# Mutating a minibinder against a bacterial Tat signal sequence

The target is a Tat (twin-arginine translocation) pathway signal sequence from bacteria.

Target sequence: MSLPSQTPVSPETPTLPRRLLLRMAAAAGSVTAAVLAGCGFSGRPAARSEADMAFRRVAARHLYNRYNNRIYRGMLPPMLYAVGTLEVNLAANGQVRSVRWMRGPTHVPEVMREIETMVRSAAPFPSPGGRGGRYVDTWLWDRSGRFQLDSLTEGQLRA

Starting minibinder: MSKIKLIFLSFFYFMKQKGILKGVVSENISQISFSDEEYKEQIKEMKKLMSKEDIEEFIKGLQ

Predicted structure:
Amino acid sequence: MSLPSQTPVSPETPTLPRRLLLRMAAAAGSVTAAVLAGCGFSGRPAARSEADMAFRRVAARHLYNRYNNRIYRGMLPPMLYAVGTLEVNLAANGQVRSVRWMRGPTHVPEVMREIETMVRSAAPFPSPGGRGGRYVDTWLWDRSGRFQLDSLTEGQLRA
Amino acid sequence: MSKIKLIFLSFFYFMKQKGILKGVVSENISQISFSDEEYKEQIKEMKKLMSKEDIEEFIKGLQ
């Protein structure tokens, strides 16, 4: 004799509206859910080639080498003093043509100015090749004045 | 930048450093402009991915 059949309604059978609502709420307004799922927001092609990502790390390491005594070692404290994403436009010879905050830590404009100065003073960067290139990274700034760059910060810093 | 947005970004990067969001593309997160209430909701959703110990560690760090 087989086991008694389960009721047709079980806790693991998703009621469609609830599970769908959770996914839609996460996707509709949630960058976290979209990022976890790997979705693009704009539908723009993910032309983030391996070469672009490799250069991002090269440029970030250049900044770390130049400002080695300014790196926050290990895990940053939970509350960041400033967070901002900066676009650096580089000439083919690695000179800085311009910097633009894609999202700046506008509550601390003095930190914005310091980061801009650090980037310009680190020129020349390694060549991005071709007719120049973009370097985009997020600066994670501690109140001590030490920083990390997101491209080099990933969970490899776990103790 | 609003305080809630700064807390949200701090929490996102805390999770990333803990390895919870490994391989996640973070430049998209910086381009988002939410209302304060939307940021609060995102923090709530992110907490679901964390252990109780990690959440407590983050909350202590806000002090």

All structures and binding outcomes described here are computed predictions rather than measurements.

## Trial 1

Problem: The starting minibinder is the first baseline. What follows from mutating leucine 6 to methionine and lysine 16 to arginine in helix 1, and phenylalanine 58 to tryptophan in helix 3?

Solution: The variant ranks worse and is dropped. Met6 keeps leucine's contact with target His107 but trades target Met79 for Ala82. Arg16 retains the salt bridge to target Asp150 and adds Glu154, while Trp58 stays against target Pro78 and hydrogen-bonds to its backbone. However, the binder shifts, and its Ser10 stops packing against target Leu80. No single mutation can be blamed.

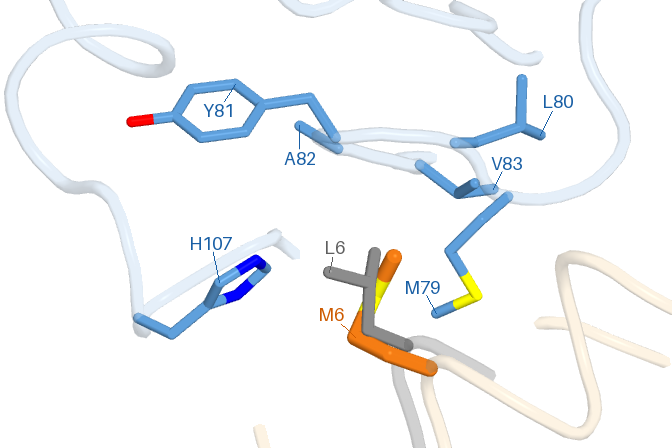
Leucine 6 to methionine near target Met79, Ala82 and His107, with the old side chain gray, the new one orange and target residues blue. Dashes in these pictures mark polar contacts in a single prediction; a bond that most other predictions lack is treated as absent in the text.

## Trial 2

Problem: What does glycine 61 to alanine do in helix 3?

Solution: Predicted affinity is about unchanged, so the baseline stays. Gly61 only grazes target Pro78 and Met79, whereas alanine's methyl group rests on Pro78. The binder moves and its Leu62 leaves target Met79, which may cancel the gain.

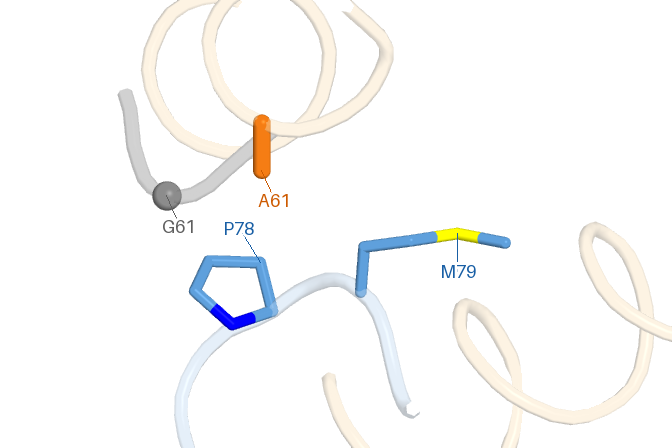
Glycine 61 to alanine beside target Pro78 and Met79.

## Trial 3

Problem: How does the binder fare with methionine 1 to arginine at its N-terminus, plus phenylalanine 58 to methionine and leucine 62 to alanine in helix 3?

Solution: It underperforms in silico and is set aside. Met1 lies against target His107 and makes a backbone hydrogen bond to target Thr106, while Arg1 finds no lasting partner. Met58 and Ala62 still cover target Pro78 and Met79. The detached terminus is a plausible cause, though it is not tested alone.

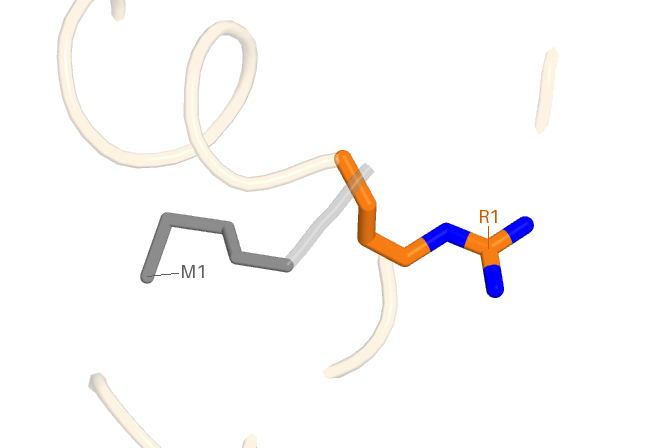
Methionine 1 to arginine, with the old binder laid onto the new pose.

## Trial 4

Problem: What comes of serine 10 to glutamine in helix 1, glutamine 31 to methionine in the following loop, and glutamine 42 to leucine in helix 2?

Solution: This design ranks far worse and cannot be placed reliably on the target. In the baseline, Ser10 fits against target Met79 and Leu80 and hydrogen-bonds to the latter's backbone. Binder Gln31 touches target Met102, and binder Gln42 bonds to the backbone of target Gly29. Glutamine may crowd position 10, and leucine's side chain cannot hydrogen-bond, but the effects are inseparable.

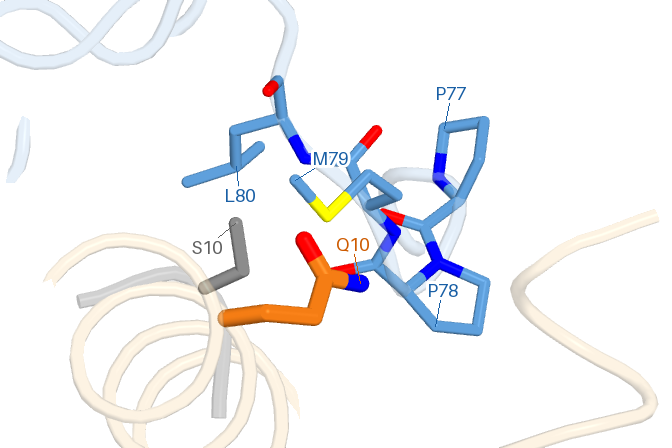
Serine 10 to glutamine, laid onto the earlier pose near target Pro78, Met79 and Leu80.

## Trial 5

Problem: What is the effect of serine 33 to aspartate in the loop after helix 1?

Solution: The ranking hardly moves, and serine stays. Ser33 skims target Arg103, and Asp33 packs against it in a shifted pose. Despite the opposite charges no salt bridge appears, perhaps explaining why little changes.

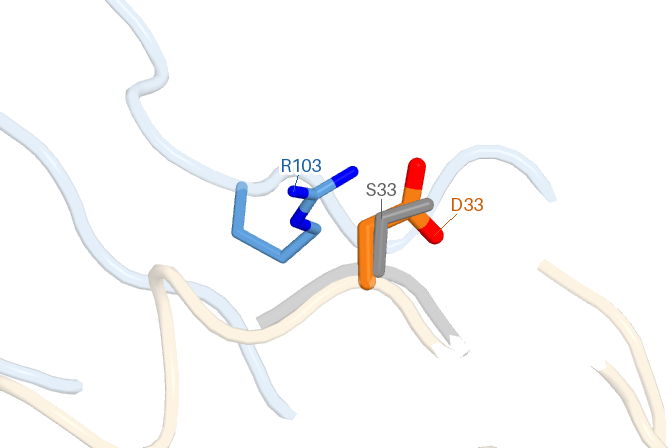
Serine 33 to aspartate beside target Arg103, with the old binder laid onto the new pose.

## Trial 6

Problem: What about glycine 19 to aspartate in helix 1 with isoleucine 32 to leucine in the loop?

Solution: The pair roughly matches the baseline in silico and is not kept. Asp19 forms a salt bridge with target Arg158, where glycine has no steady partner. Binder position 32 moves from target Val31 to Ala27 as the pose adjusts. An added salt bridge does not guarantee a net gain.

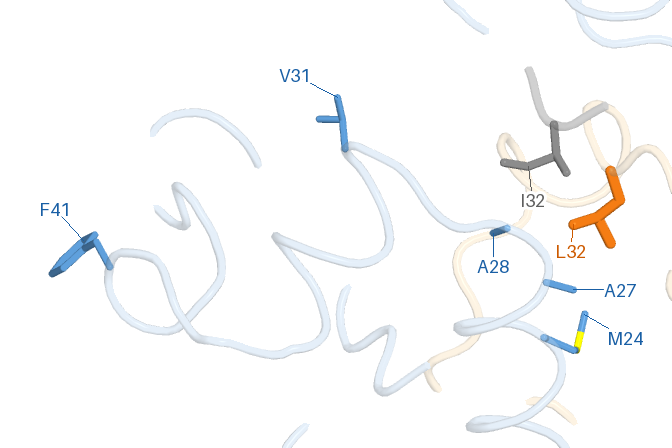
Isoleucine 32 to leucine near target Ala27 and Val31.

## Trial 7

Problem: What happens when leucine 6 to proline accompanies glycine 61 to alanine?

Solution: Predicted affinity decreases sharply, and the pair is rejected. No dependable pose remains in which to compare contacts. Since Ala61 alone is neutral, proline is the likely cause: it replaces the leucine lying against target Met79 and His107, and its missing backbone NH may disturb helix 1.

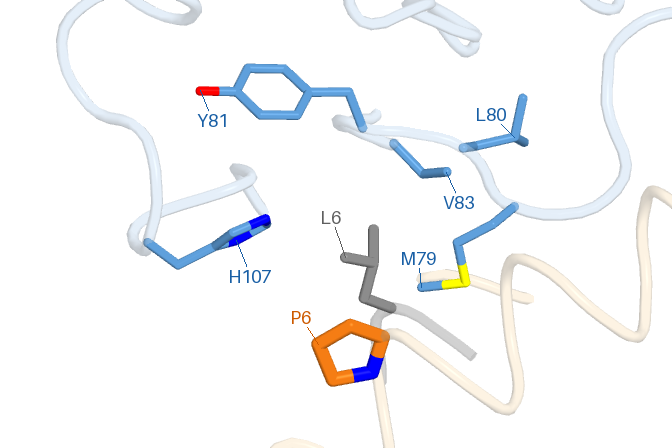
Leucine 6 to proline near target Met79, Val83 and His107.

## Trial 8

Problem: How do methionine 1 to phenylalanine and, in helix 1, glutamine 17 to leucine affect the complex?

Solution: They are predicted to destabilize it severely, leaving the binder's placement uncertain. The baseline's Gln17 nestles among target Met75, Leu76 and Thr153 and hydrogen-bonds to the Leu76 backbone. Leucine cannot supply that bond, although replacing binder Met1 beside target His107 may also contribute.

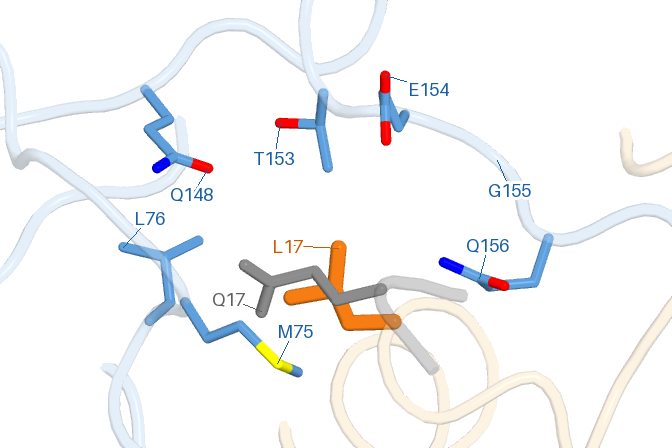
Glutamine 17 to leucine among target Met75, Leu76, Gln148 and Thr153.

## Trial 9

Problem: What results from leucine 6 to aspartate together with methionine 46 to histidine in helix 2?

Solution: The modelled interface deteriorates greatly, and no trustworthy pose emerges. Binder Met46 has no regular target contact, so suspicion falls on burying a charge beside target Met79. An effect of His46 on the binder's fold cannot be excluded.

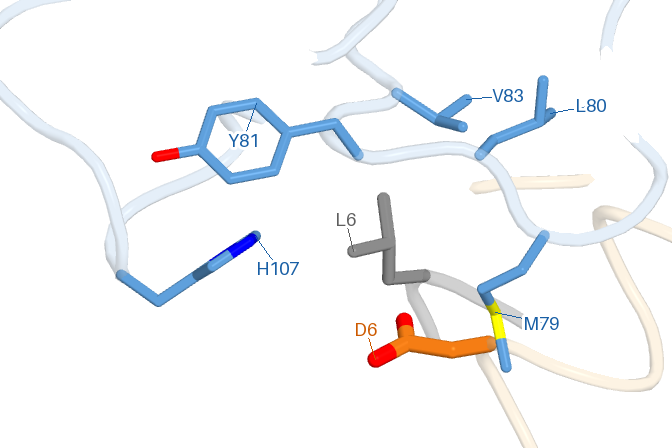
Leucine 6 to aspartate near target Met79, Leu80 and His107.

## Trial 10

Problem: Where does the design rank with leucine 6 to alanine and tyrosine 13 to phenylalanine in helix 1, plus phenylalanine 34 to methionine in the loop?

Solution: It ranks far worse, with no clear binding arrangement. The baseline's Tyr13 spans target Leu80, Val83, Thr138, Leu140 and Asp150, while its Phe34 only brushes target residues 29 to 31. Removing the hydroxyl from that partly polar patch could hurt, as could shortening binder Leu6.

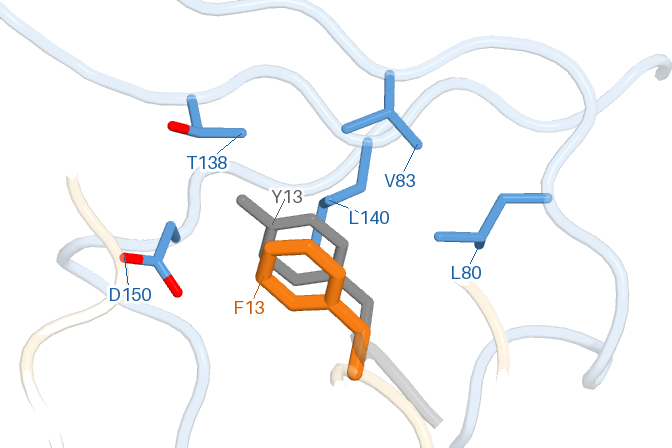
Tyrosine 13 to phenylalanine among target Leu80, Val83, Thr138, Leu140 and Asp150.

## Trial 11

Problem: What follows from phenylalanine 11 to leucine in helix 1, glutamine 31 to serine in the loop, and glutamine 42 to lysine in helix 2?

Solution: The variant ranks better and becomes the baseline. Binder position 11 has no stable target contact before or after. Ser31 gives up glutamine's packing against target Met102 for a backbone hydrogen bond to target Arg103. Lys42 bonds to the backbone of target Gly38 and touches Cys39, replacing glutamine's contacts with target Gly29 and Ser30. In the shifted pose, binder Phe8 and Val24 reach target Cys39 and Leu36, respectively. The rearrangement may explain the gain, but the credit belongs to the set.

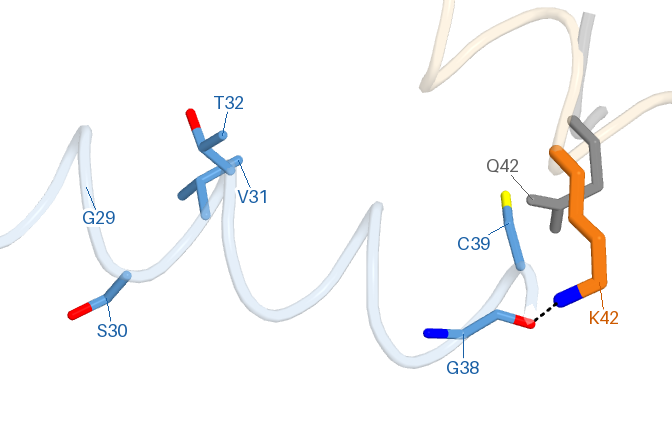
Glutamine 42 to lysine near target Gly29, Ser30, Gly38 and Cys39.

## Trial 12

Problem: What do glutamate 27 to proline and isoleucine 32 to glutamate do in the loop?

Solution: Predicted affinity increases, and both are carried forward. Glu27's salt bridge with target Arg48 gives way to Pro27 resting on target Phe41 and making a backbone hydrogen bond to target Arg103. Binder position 32 goes from grazing target Cys39 and Gly40 to grazing Met102 and Arg103. Proline may stiffen the loop, and glutamate may suit the nearby arginine, but neither is tested alone.

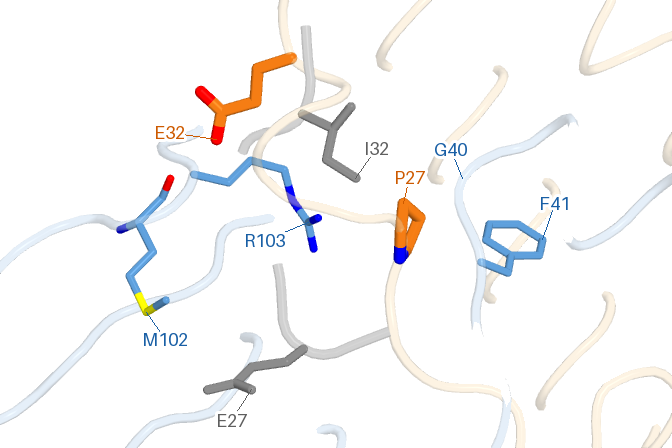
Glutamate 27 to proline and isoleucine 32 to glutamate near target Phe41, Met102 and Arg103, with the old binder laid onto the new pose.

## Trial 13

Problem: How does leucine 6 to phenylalanine fare by itself?

Solution: It underperforms badly in silico, so leucine stays. Leu6 sits against target Met79 and His107, whereas the variant cannot be positioned with confidence. Both side chains are hydrophobic, which suggests that this site also selects for size and shape.

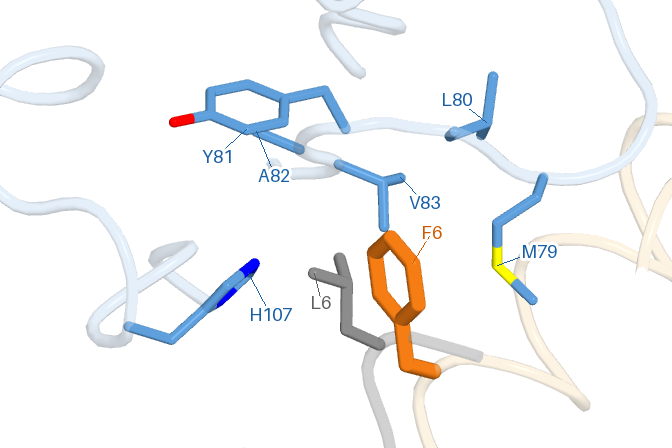
Leucine 6 to phenylalanine near target Met79, Tyr81 and His107.

## Trial 14

Problem: What if leucine 6 to phenylalanine comes with serine 26 to aspartate in the loop?

Solution: The design ranks far worse than the baseline. Phe6 keeps leucine's partners and adds target Leu80, Tyr81 and Val83, but binder Met1 loses target His107, and binder Ile7 and Ser10 lose target Met79. The ring seems to gain contacts by prying its neighbours away. Binder position 26 merely swaps a faint contact with target Asp150 for one with Thr138.

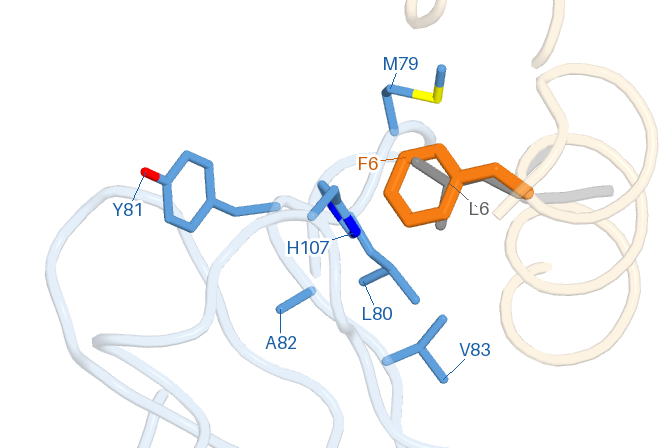
Leucine 6 to phenylalanine among target Met79, Leu80, Tyr81, Val83 and His107.

## Trial 15

Problem: What does serine 35 to aspartate do just before helix 2?

Solution: Predicted affinity decreases, and the mutation is discarded. Neither side chain steadily engages the target. Elsewhere, binder Pro27 loses target Phe41 while binder Ser30 gains hydrogen bonding to target Thr85, so the contacts offer no clear explanation.

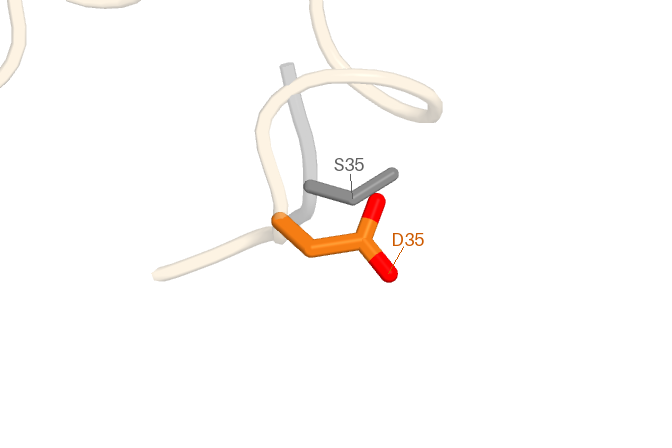
Serine 35 to aspartate, with no target residue close enough to draw.

## Trial 16

Problem: What is the effect of leucine 21 to glutamate, late in helix 1?

Solution: The modelled interface improves, making this the baseline. Leu21 leans on target Leu36, while Glu21 only brushes target Met75 and Leu157. As the binder shifts, its Met1 meets target Arg103, its Gln17 hydrogen-bonds to target Gln148, and its Ile20 reaches target Leu157. Binder Phe8 and Phe12 leave target Phe41. The benefit probably comes from this repositioning more than from glutamate's own contacts.

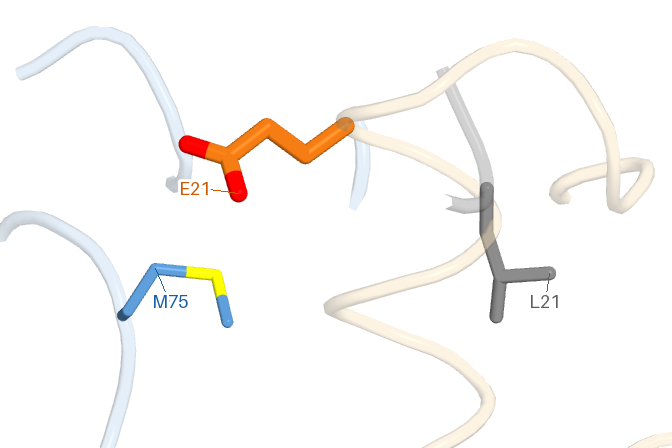
Leucine 21 to glutamate near target Met75, with the old binder laid onto the new pose.

## Trial 17

Problem: How does the complex respond to serine 26 to isoleucine in the binder's loop?

Solution: The mutation is predicted to destabilize it strongly and is dropped. Neither residue holds a target contact, but the pose moves, separating binder Met1 from target Arg103 and binder Ile20 from target Leu157. Binder Glu21 also approaches the like-charged target Glu154. Branched isoleucine may act indirectly by reshaping the loop.

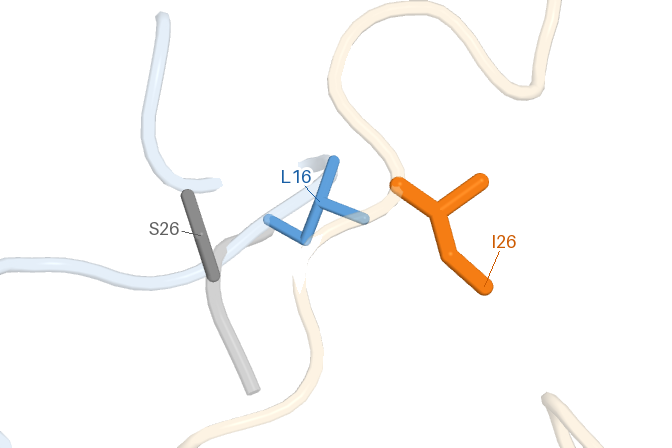
Serine 26 to isoleucine with target Leu16, the old binder laid onto the new pose.

## Trial 18

Problem: What comes of reversing a charge in helix 1, glutamate 21 to lysine?

Solution: The variant ranks worse, so glutamate remains. Lys21 exchanges faint contacts with target Met75 and Leu157 for one with Glu154, without a salt bridge. The contacts that binder Met1, Gln17 and Ile20 gain in trial 16 disappear, supporting the idea that position 21 acts through the overall pose.

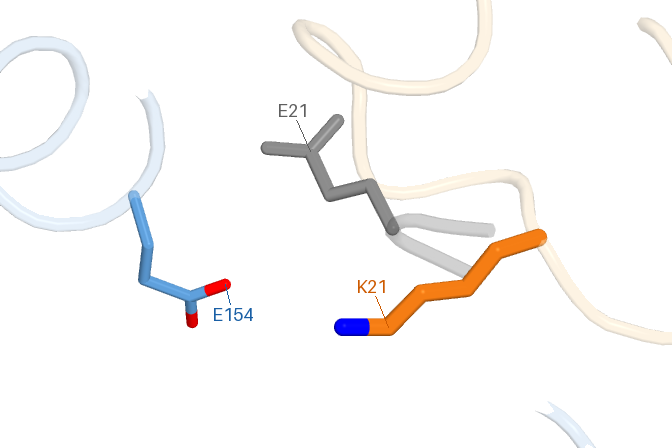
Glutamate 21 to lysine near target Glu154, with the old binder laid onto the new pose.

## Trial 19

Problem: What happens with methionine 1 to isoleucine, plus isoleucine 7 to glutamate and lysine 18 to asparagine in helix 1?

Solution: Predicted affinity decreases steeply, with no reliable pose, and the baseline stands. All the replaced residues touch the target: Met1 at Arg103, Thr106 and His107, Ile7 at Met79, and Lys18 at Met75. A charge facing target Met79, or reduced reach at the other positions, could be responsible.

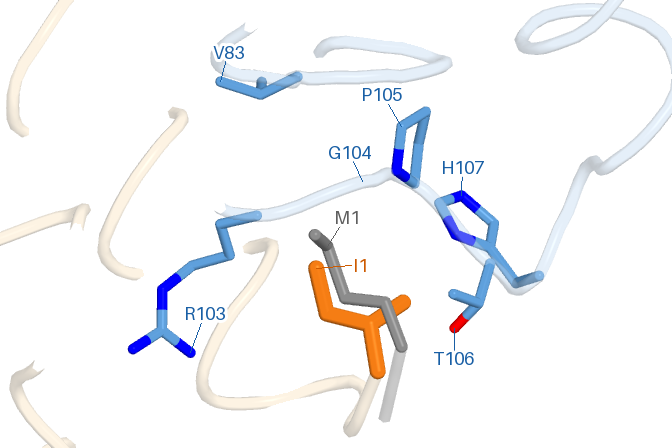
Methionine 1 to isoleucine near target Arg103, Thr106 and His107.

## What the target wants from a binder

The best design is that of trial 16, which ranks far better than the start and has a confidently predicted interface. It carries Leu11, Ser31 and Lys42 from trial 11, Pro27 and Glu32 from trial 12, and Glu21.

Final sequence: MSKIKLIFLSLFYFMKQKGIEKGVVSPNISSESFSDEEYKEKIKEMKKLMSKEDIEEFIKGLQ

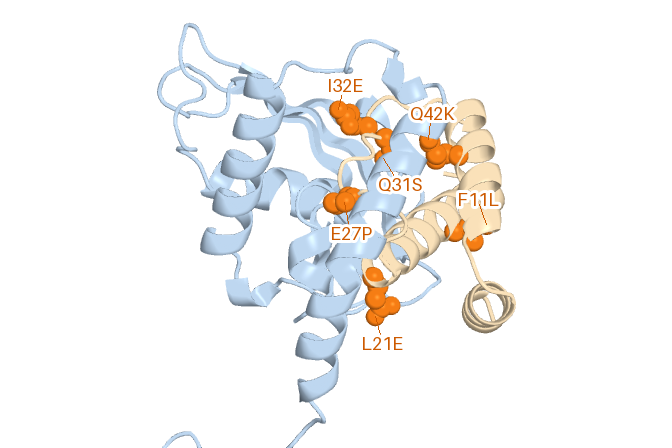
The final complex, with the target pale blue, the binder pale orange and side chains that differ from the start as orange spheres.

The predictions favor an interface carried by helix 1. Binder Leu6 and Ile7 provide aliphatic packing against target Met79, small polar Ser10 bonds to the backbone of target Leu80, and Leu9 and Tyr13 cover target Val83. Binder Lys16 pairs with target Asp150, the amide of Gln17 bonds to target Leu76 and Gln148, and Ile20 meets target Leu157. Around these, binder Met1 lies against target Arg103 and His107, while hydrophobic Phe14, Phe58 and Leu62 cover target Pro78 and Met79.

Beyond helix 1, the favored model pairs acids with arginines: binder Glu32 with target Arg56, and binder Asp36 with target Arg103. Loop contacts change from pose to pose, so they are less certain guides. Glutamate at binder position 21 and serine at 26 are preferred despite little direct contact.

The predictions argue most clearly against replacing binder Leu6, since every variant that does so ranks worse, although only phenylalanine is tested alone. They also disfavor Ile26, Asp35 and Lys21 in the binder. Changes to its Met1, Ile7, Ser10, Tyr13, Gln17 and Lys18 appear only in losing combinations, so the cautious course is to preserve these residues and vary the edges of the interface.